Researcher: The target is the Na+-translocating membrane potential-generating system MpsC domain-containing protein from Exiguobacterium.

Target sequence: MISAQEAYFIKKELNEKFEDPRISCDFSIFSLEPFQLLLHVQEDVDELSTEIRYGLSRKIRSQLTQLDARVGGEPVKTVYVISAPLISDRSYCVILQ

Starting minibinder: DDPDDQDAEYTLTVRKIDPNGNVSIQPKKAIMTKRQRRRFFRSLARNAKRKAEVLSYKETNDESSLSYRLKDGTIYEQVMTILEILQ

Modeller: All structures and outcomes here are computed rather than measured, with each effect drawn from a comparison of predicted interfaces.

Researcher: Binder M32 rests against target S28, and binder R46 sits near the like-charged target R90. Is M32S/R46K harmful or helpful to the complex?

Modeller: It is predicted to be very harmful, so the start remains the incumbent. The variant has no reliable bound pose. Since lysine keeps the charge, losing methionine's bulk from the binder's second strand is the likelier cause, though neither mutation is tested alone.

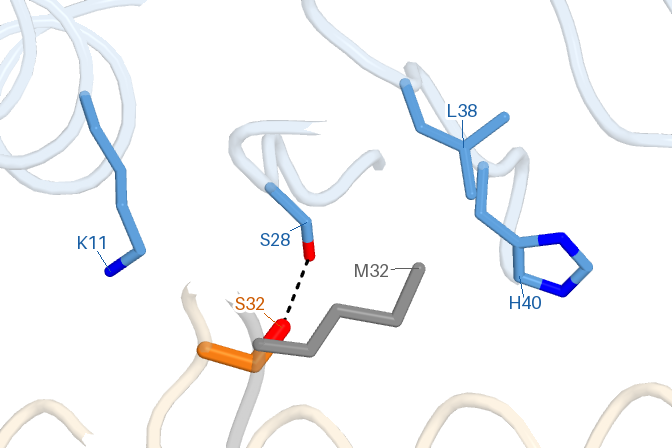
M32S is shown near target K11, S28, L38 and H40, with the old side chain gray, the new one orange and target residues blue. Only one of the repeated predictions is pictured each time, with dashes for its possible hydrogen bonds; only those that persist from model to model count as bonds in the text.

Researcher: Binder V14, in the first strand, touches target L86, while binder K28, in the second, grazes target F30, S31 and Q36. Is the binder worse after V14I/K28R?

Modeller: No, it is predicted to bind better and becomes the incumbent. Binder I14 has no stable contact, but R28 lies against target S31 and hydrogen-bonds to target Q36. Arginine's longer reach and extra hydrogen-bond donors may explain the gain, although I14 could contribute indirectly.

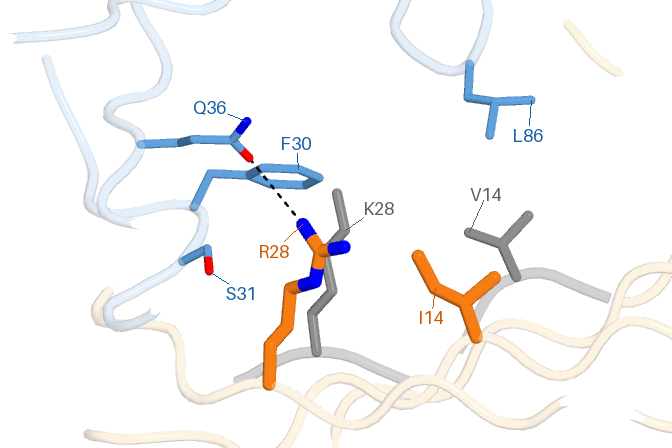
K28R and V14I are shown with target F30, S31, Q36 and L86.

Researcher: R28N/I31A changes that arginine and binder I31, which nestles among target K11, I29 and L32 and pairs its backbone with I29. Is this neutral for binding?

Modeller: No, it is predicted to be severely detrimental, and no convincing pose emerges. Alanine probably leaves a hydrophobic patch uncovered, while asparagine may be too short to replace arginine.

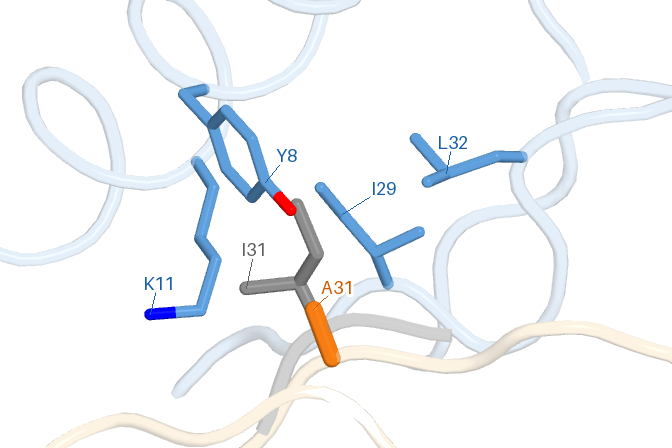
I31A is shown with target Y8, K11, I29 and L32.

Researcher: Binder R28 meets target S31 and Q36, and binder R46 still faces target R90. If we swap in R28M/R46I, does the binder hold on any differently?

Modeller: Yes, it loses much of its predicted hold. Binder M28 contacts target F30 instead, I46 has no lasting partner, and binder R39 leaves target H40. The lost polar contacts seem to outweigh any relief of charge repulsion.

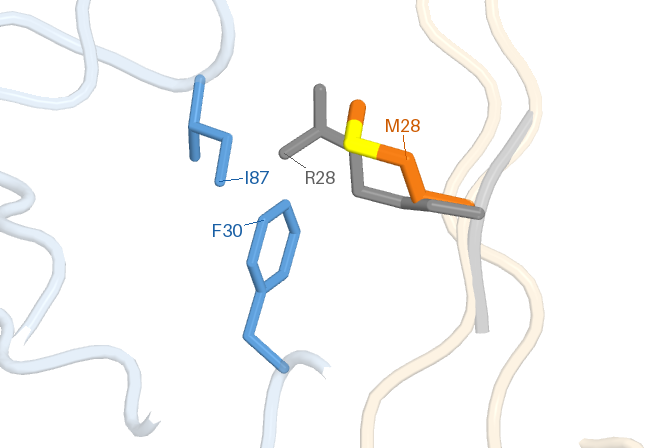
R28M is shown with target F30 and I87, with the old binder laid onto the new pose.

Researcher: Binder D7 touches target Y8 and salt-bridges to K11, and binder L44, in the first helix, touches target I87. I only have budget for variants that improve binding. Does D7E/L44A qualify?

Modeller: It doesn't; predicted binding is about flat, and the incumbent stays. Binder E7 keeps the salt bridge, while A44 only skims target I87 and S88. A new hydrogen bond from binder S43 to target D89 may offset the lost packing.

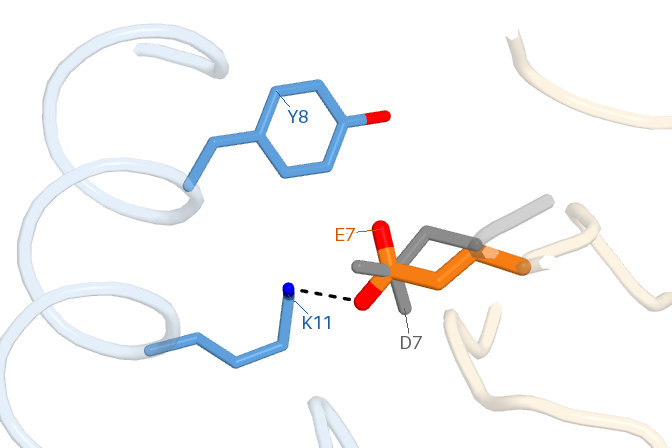
D7E is shown with target Y8 and K11.

Researcher: Binder I31 sits against target K11, I29 and L32. Binder R39 salt-bridges to target D26 and hydrogen-bonds to H40. Does I31R/R39K harm or help the complex?

Modeller: It harms the modelled complex greatly, leaving no trustworthy pose. A charge at binder position 31 probably suits neither the hydrophobic neighbours nor target K11, and lysine may not reproduce the bonds of binder R39.

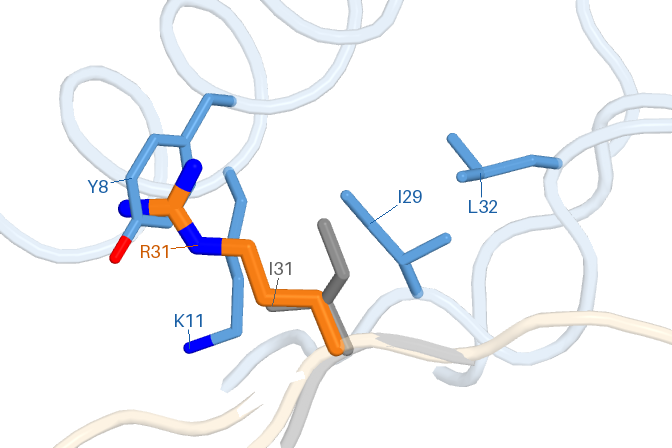
I31R is shown with target Y8, K11, I29 and L32, with the variant laid onto the earlier design's pose.

Researcher: Binder Q36, in the first helix, hydrogen-bonds to target K11, D26 and the F27 backbone, while binder R28 bonds to the target's own Q36. Is R28F/Q36R a worse binder than the incumbent?

Modeller: Yes, it is predicted to bind far worse. Binder F28 leans on target F30. Binder R36 forms a salt bridge with target D26, while binder R39 loses its own. The likely cost is giving up a hydrogen-bond network for a salt bridge that merely changes hands.

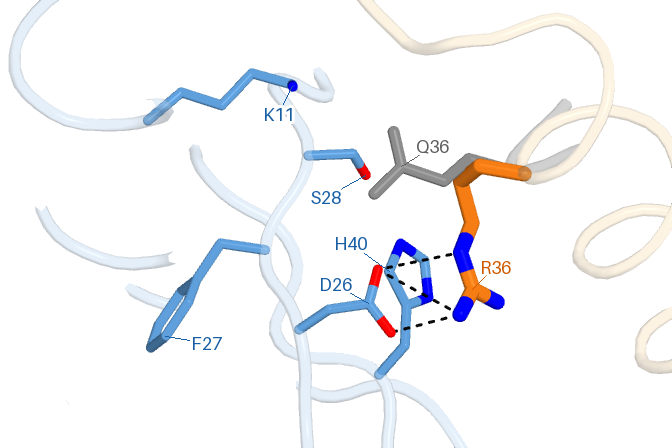
Q36R is shown with target K11, D26, F27, S28 and H40.

Researcher: K29H/Q36S replaces the same glutamine along with binder K29, which touches target L32 and pairs with its backbone. Is that a neutral change?

Modeller: No, it is detrimental in the prediction. Binder H29 keeps the backbone bond, but S36 hardly reaches target D26, S28 or H40. Serine is polar, yet apparently too short to do glutamine's job.

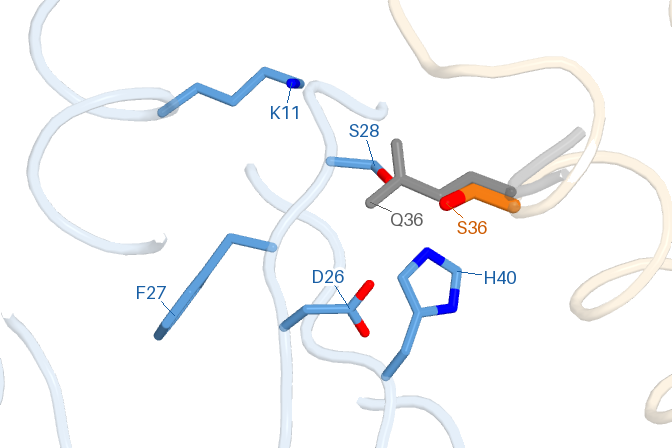
Q36S is shown with target K11, D26, F27, S28 and H40.

Researcher: Binder F40, in the first helix, lies across target F30 and L38, and binder L86, in a loop, has no regular partner. Does swapping in F40I/L86Y change the binder's hold?

Modeller: Yes, its predicted hold is much weaker. Binder Y86 reaches target Y8, while binder I40 keeps target L38 but loses F30. Isoleucine probably cannot span this hydrophobic strand surface as a broad ring does, though the tyrosine may share the blame.

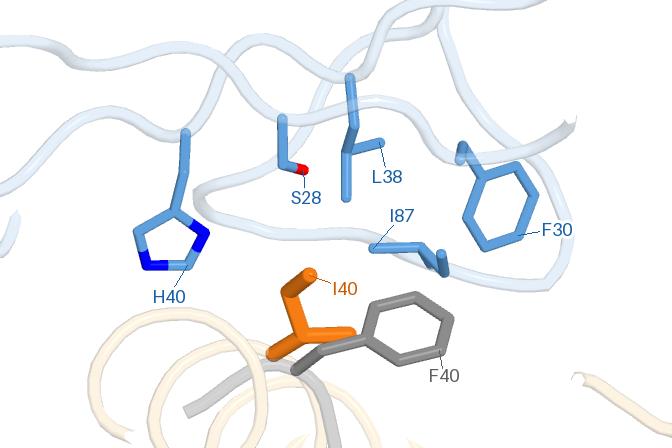
F40I is shown with target S28, F30, L38, H40 and I87.

Researcher: Binder L12, in the first strand, touches target F30, and binder I31 contacts target K11, I29 and L32. If I can only afford improvements, does L12Y/I31H qualify?

Modeller: It doesn't; predicted binding drops steeply. Binder Y12 still meets target F30, and binder H31 keeps the backbone pairing and hydrogen-bonds to target Y8. However, binder D7 loses its packing against target Y8 and K11. The new rings may fit poorly enough to unsettle their neighbours.

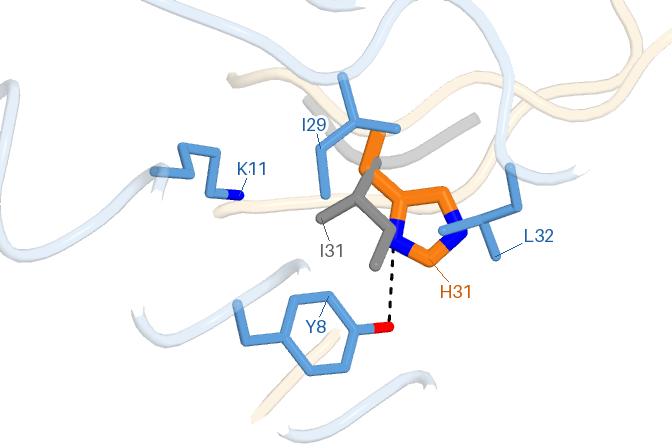
I31H is shown with target Y8, K11, I29 and L32.

Researcher: Binder K29 pairs with target L32, and binder F40 covers target F30 and L38. Is K29F/F40L harmful or helpful?

Modeller: Very harmful, by the prediction. Binder F29 touches target L32 without the backbone bond, and binder L40 contacts target H40 in place of F30 and L38. Frayed strand pairing and poorer hydrophobic cover could both contribute.

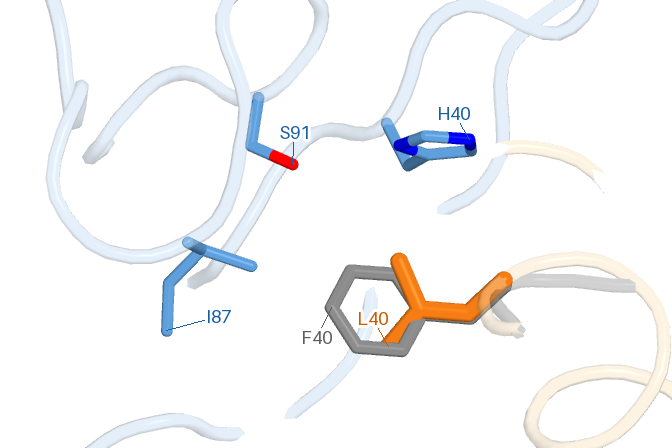
F40L is shown with target H40, I87 and S91, with the old binder laid onto the new pose.

Researcher: Binder E9 just brushes target L32, and binder L12 rests on target F30. Is the binder worse after E9D/L12G?

Modeller: Yes, it is expected to bind worse. Neither new residue keeps a consistent target contact. Glycine offers target F30 no side chain and may also loosen the binder's strand.

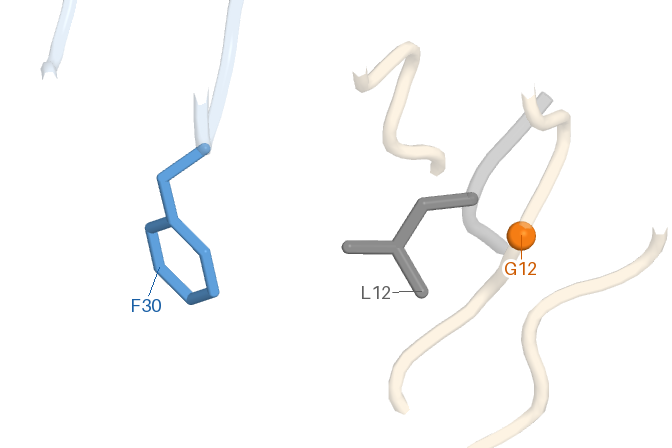
L12G is shown with target F30.

Researcher: Binder A30, in the second strand, touches target F30, and binder R39 engages target D26 and H40. Is A30V/R39Y neutral as far as binding goes?

Modeller: No, it is computed to be strongly detrimental. Binder V30 still touches target F30, while binder Y39 turns to target R90 and hydrogen-bonds to the V41 backbone. Binder K29 loses its backbone bond to target L32. Valine may crowd the paired strands, and tyrosine cannot supply the salt bridge.

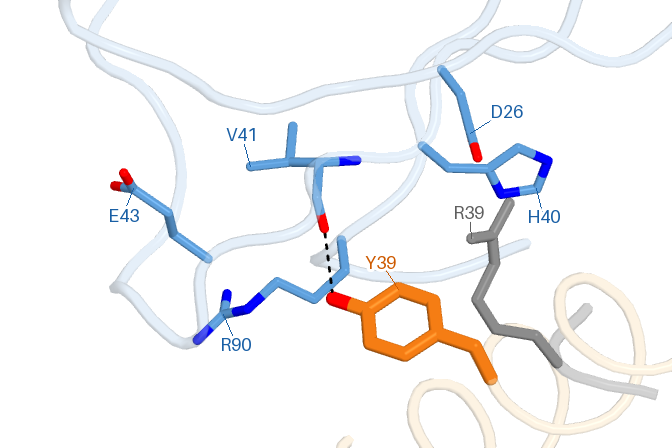
R39Y is shown with target D26, H40, V41, E43 and R90.

Researcher: Binder D2 is in a loop with no lasting target contact, and binder L12 lies against target F30. With D2L/L12N swapped in, does the binder hold on any differently?

Modeller: Yes, it is predicted to hold on far better, making this the incumbent. Binder N12 still touches target F30 and now hydrogen-bonds to its backbone, while binder I14 also gains contact with that residue. Binder L2 finds no stable partner, so the likelier explanation is a small amide satisfying the target's strand edge, though the mutations are not separated.

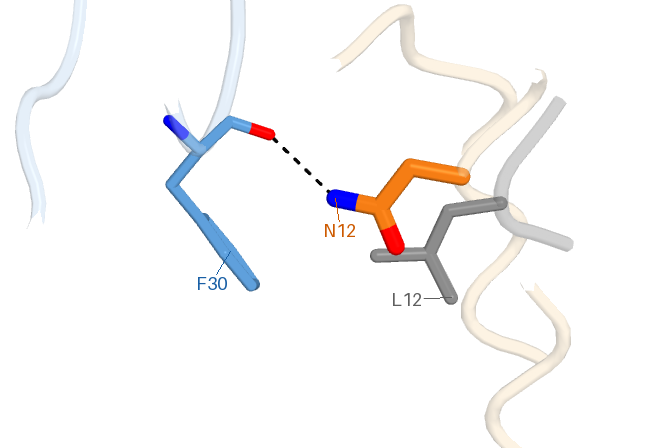
L12N is shown with target F30.

Researcher: Binder A30 touches target F30, and binder L44 touches target I87. Does A30I/L44F earn a place in a budget reserved for improvements?

Modeller: It doesn't; computed binding falls sharply. The pose shifts, with binder I30 still on target F30 and binder F44 against target H40 and S88. Binder N12 loses its hydrogen bond to the target backbone. The added bulk probably pushes the binder out of its close fit.

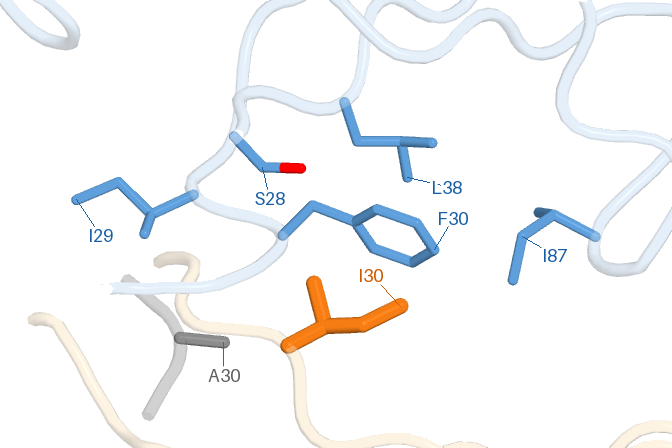
A30I is shown with target S28, I29, F30, L38 and I87.

Researcher: In the incumbent, binder I31 contacts target A4, Y8, K11 and I29, and binder L86 touches target Y8. Would I31V/L86V harm or help the complex?

Modeller: It is predicted to harm it. Both valines touch target Y8, and binder V31 keeps the backbone pairing, but it trades target A4 for L32. The smaller side chains may fill the space beside the target's helix less completely.

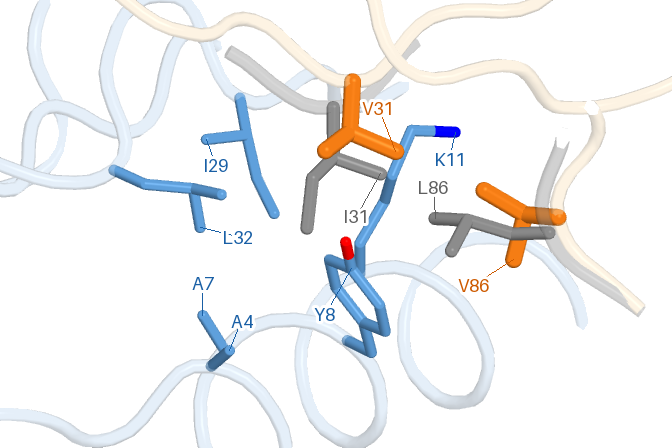
I31V and L86V are shown with target A4, A7, Y8, K11, I29 and L32.

Researcher: Binder R39 salt-bridges to target D26 and touches H40, while binder F40 covers target F30, L38 and I87. Does R39K/F40M bind worse than the incumbent?

Modeller: Yes, its predicted binding is worse. Binder K39 exchanges the salt bridge for a hydrogen bond to target Q42. Binder M40 keeps target F30 and I87 but swaps L38 for H40. Preserving charge and hydrophobicity seems insufficient without the original shapes.

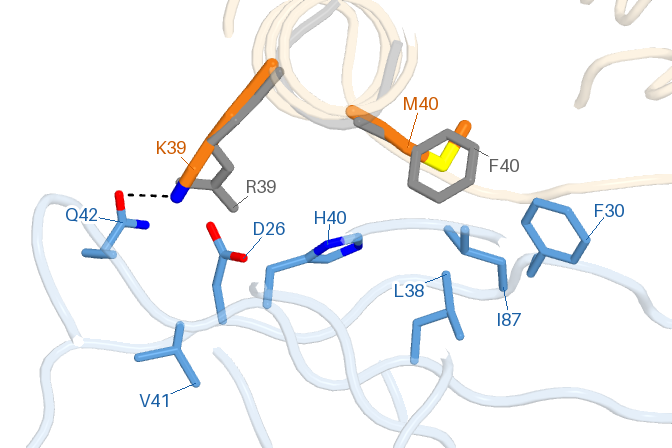
F40M and R39K are shown with target D26, F30, L38, H40, Q42 and I87.

Researcher: Binder E9 only grazes target A4 and L32, and binder N47, in the first helix, hydrogen-bonds to the backbone of target P85. Is E9I/N47S a neutral change?

Modeller: No, it is predicted to be beneficial and becomes the incumbent. Binder I9 scarcely meets target A4, and binder S47 just skims target I87, S88 and D89, so their own contacts don't explain the gain. The helix may settle differently, since binder R39 now bonds to target Q42 and binder F40 reaches target S91.

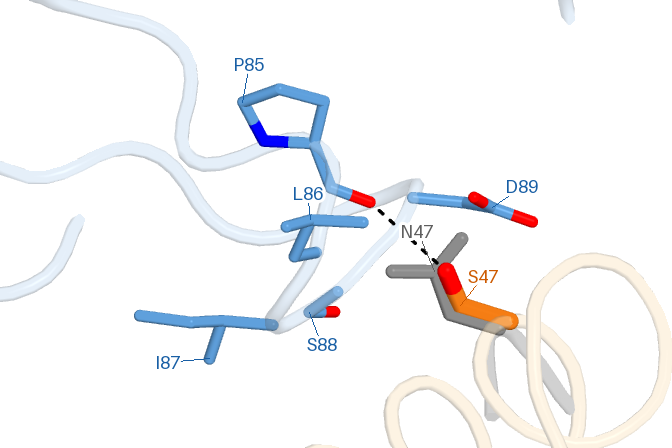
N47S is shown with target P85, L86, I87, S88 and D89.

Researcher: Which design ranks highest overall?

Modeller: The one carrying D2L/E9I/L12N/V14I/K28R/N47S. It is predicted to bind far better than the start, with a confidently modelled interface.

Its sequence: DLPDDQDAIYTNTIRKIDPNGNVSIQPRKAIMTKRQRRRFFRSLARSAKRKAEVLSYKETNDESSLSYRLKDGTIYEQVMTILEILQ

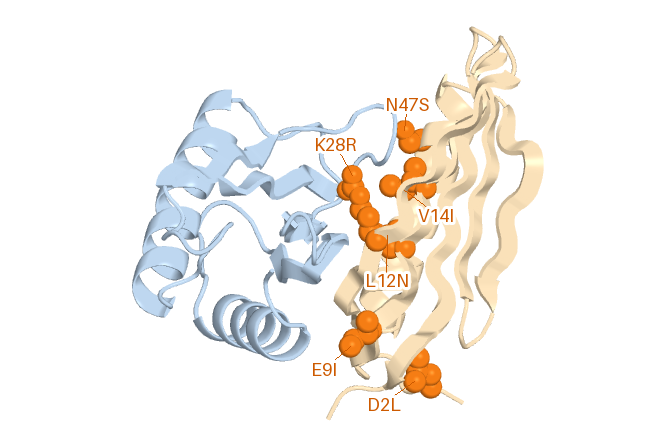
The whole final complex is shown with the target pale blue, the binder pale orange and side chains that differ from the start as orange spheres.

Researcher: What does this target want from a binder?

Modeller: The predictions favor a binder strand whose positions 29 and 31 pair with the backbones of target L32 and I29. Side-chain preferences are inferences, because the mutations come in pairs. Along that strand, the favored residues are arginine at 28 beside target S31, a small alanine at 30 against target F30, isoleucine at 31 between the target's helix and I29, and methionine at 32 over target S28. On the binder's first strand, asparagine at 12 bonds to the backbone of target F30, isoleucine at 14 adds packing, and an acid at 7 meets target K11.

On the binder's helix, the predictions favor glutamine at 36 for target K11, D26 and F27, arginine at 39 for target D26 or Q42, and phenylalanine at 40 across target F30 and L38. Binder position 44 appears to tolerate a smaller residue.

They disfavor added bulk at binder positions 30 and 44, smaller or polar residues at 31, glycine or tyrosine at 12, and replacing binder R28, Q36, R39 or F40. Even variants that gain contacts tend to fare worse in the predictions when they disturb the strand pairing or the packing around it.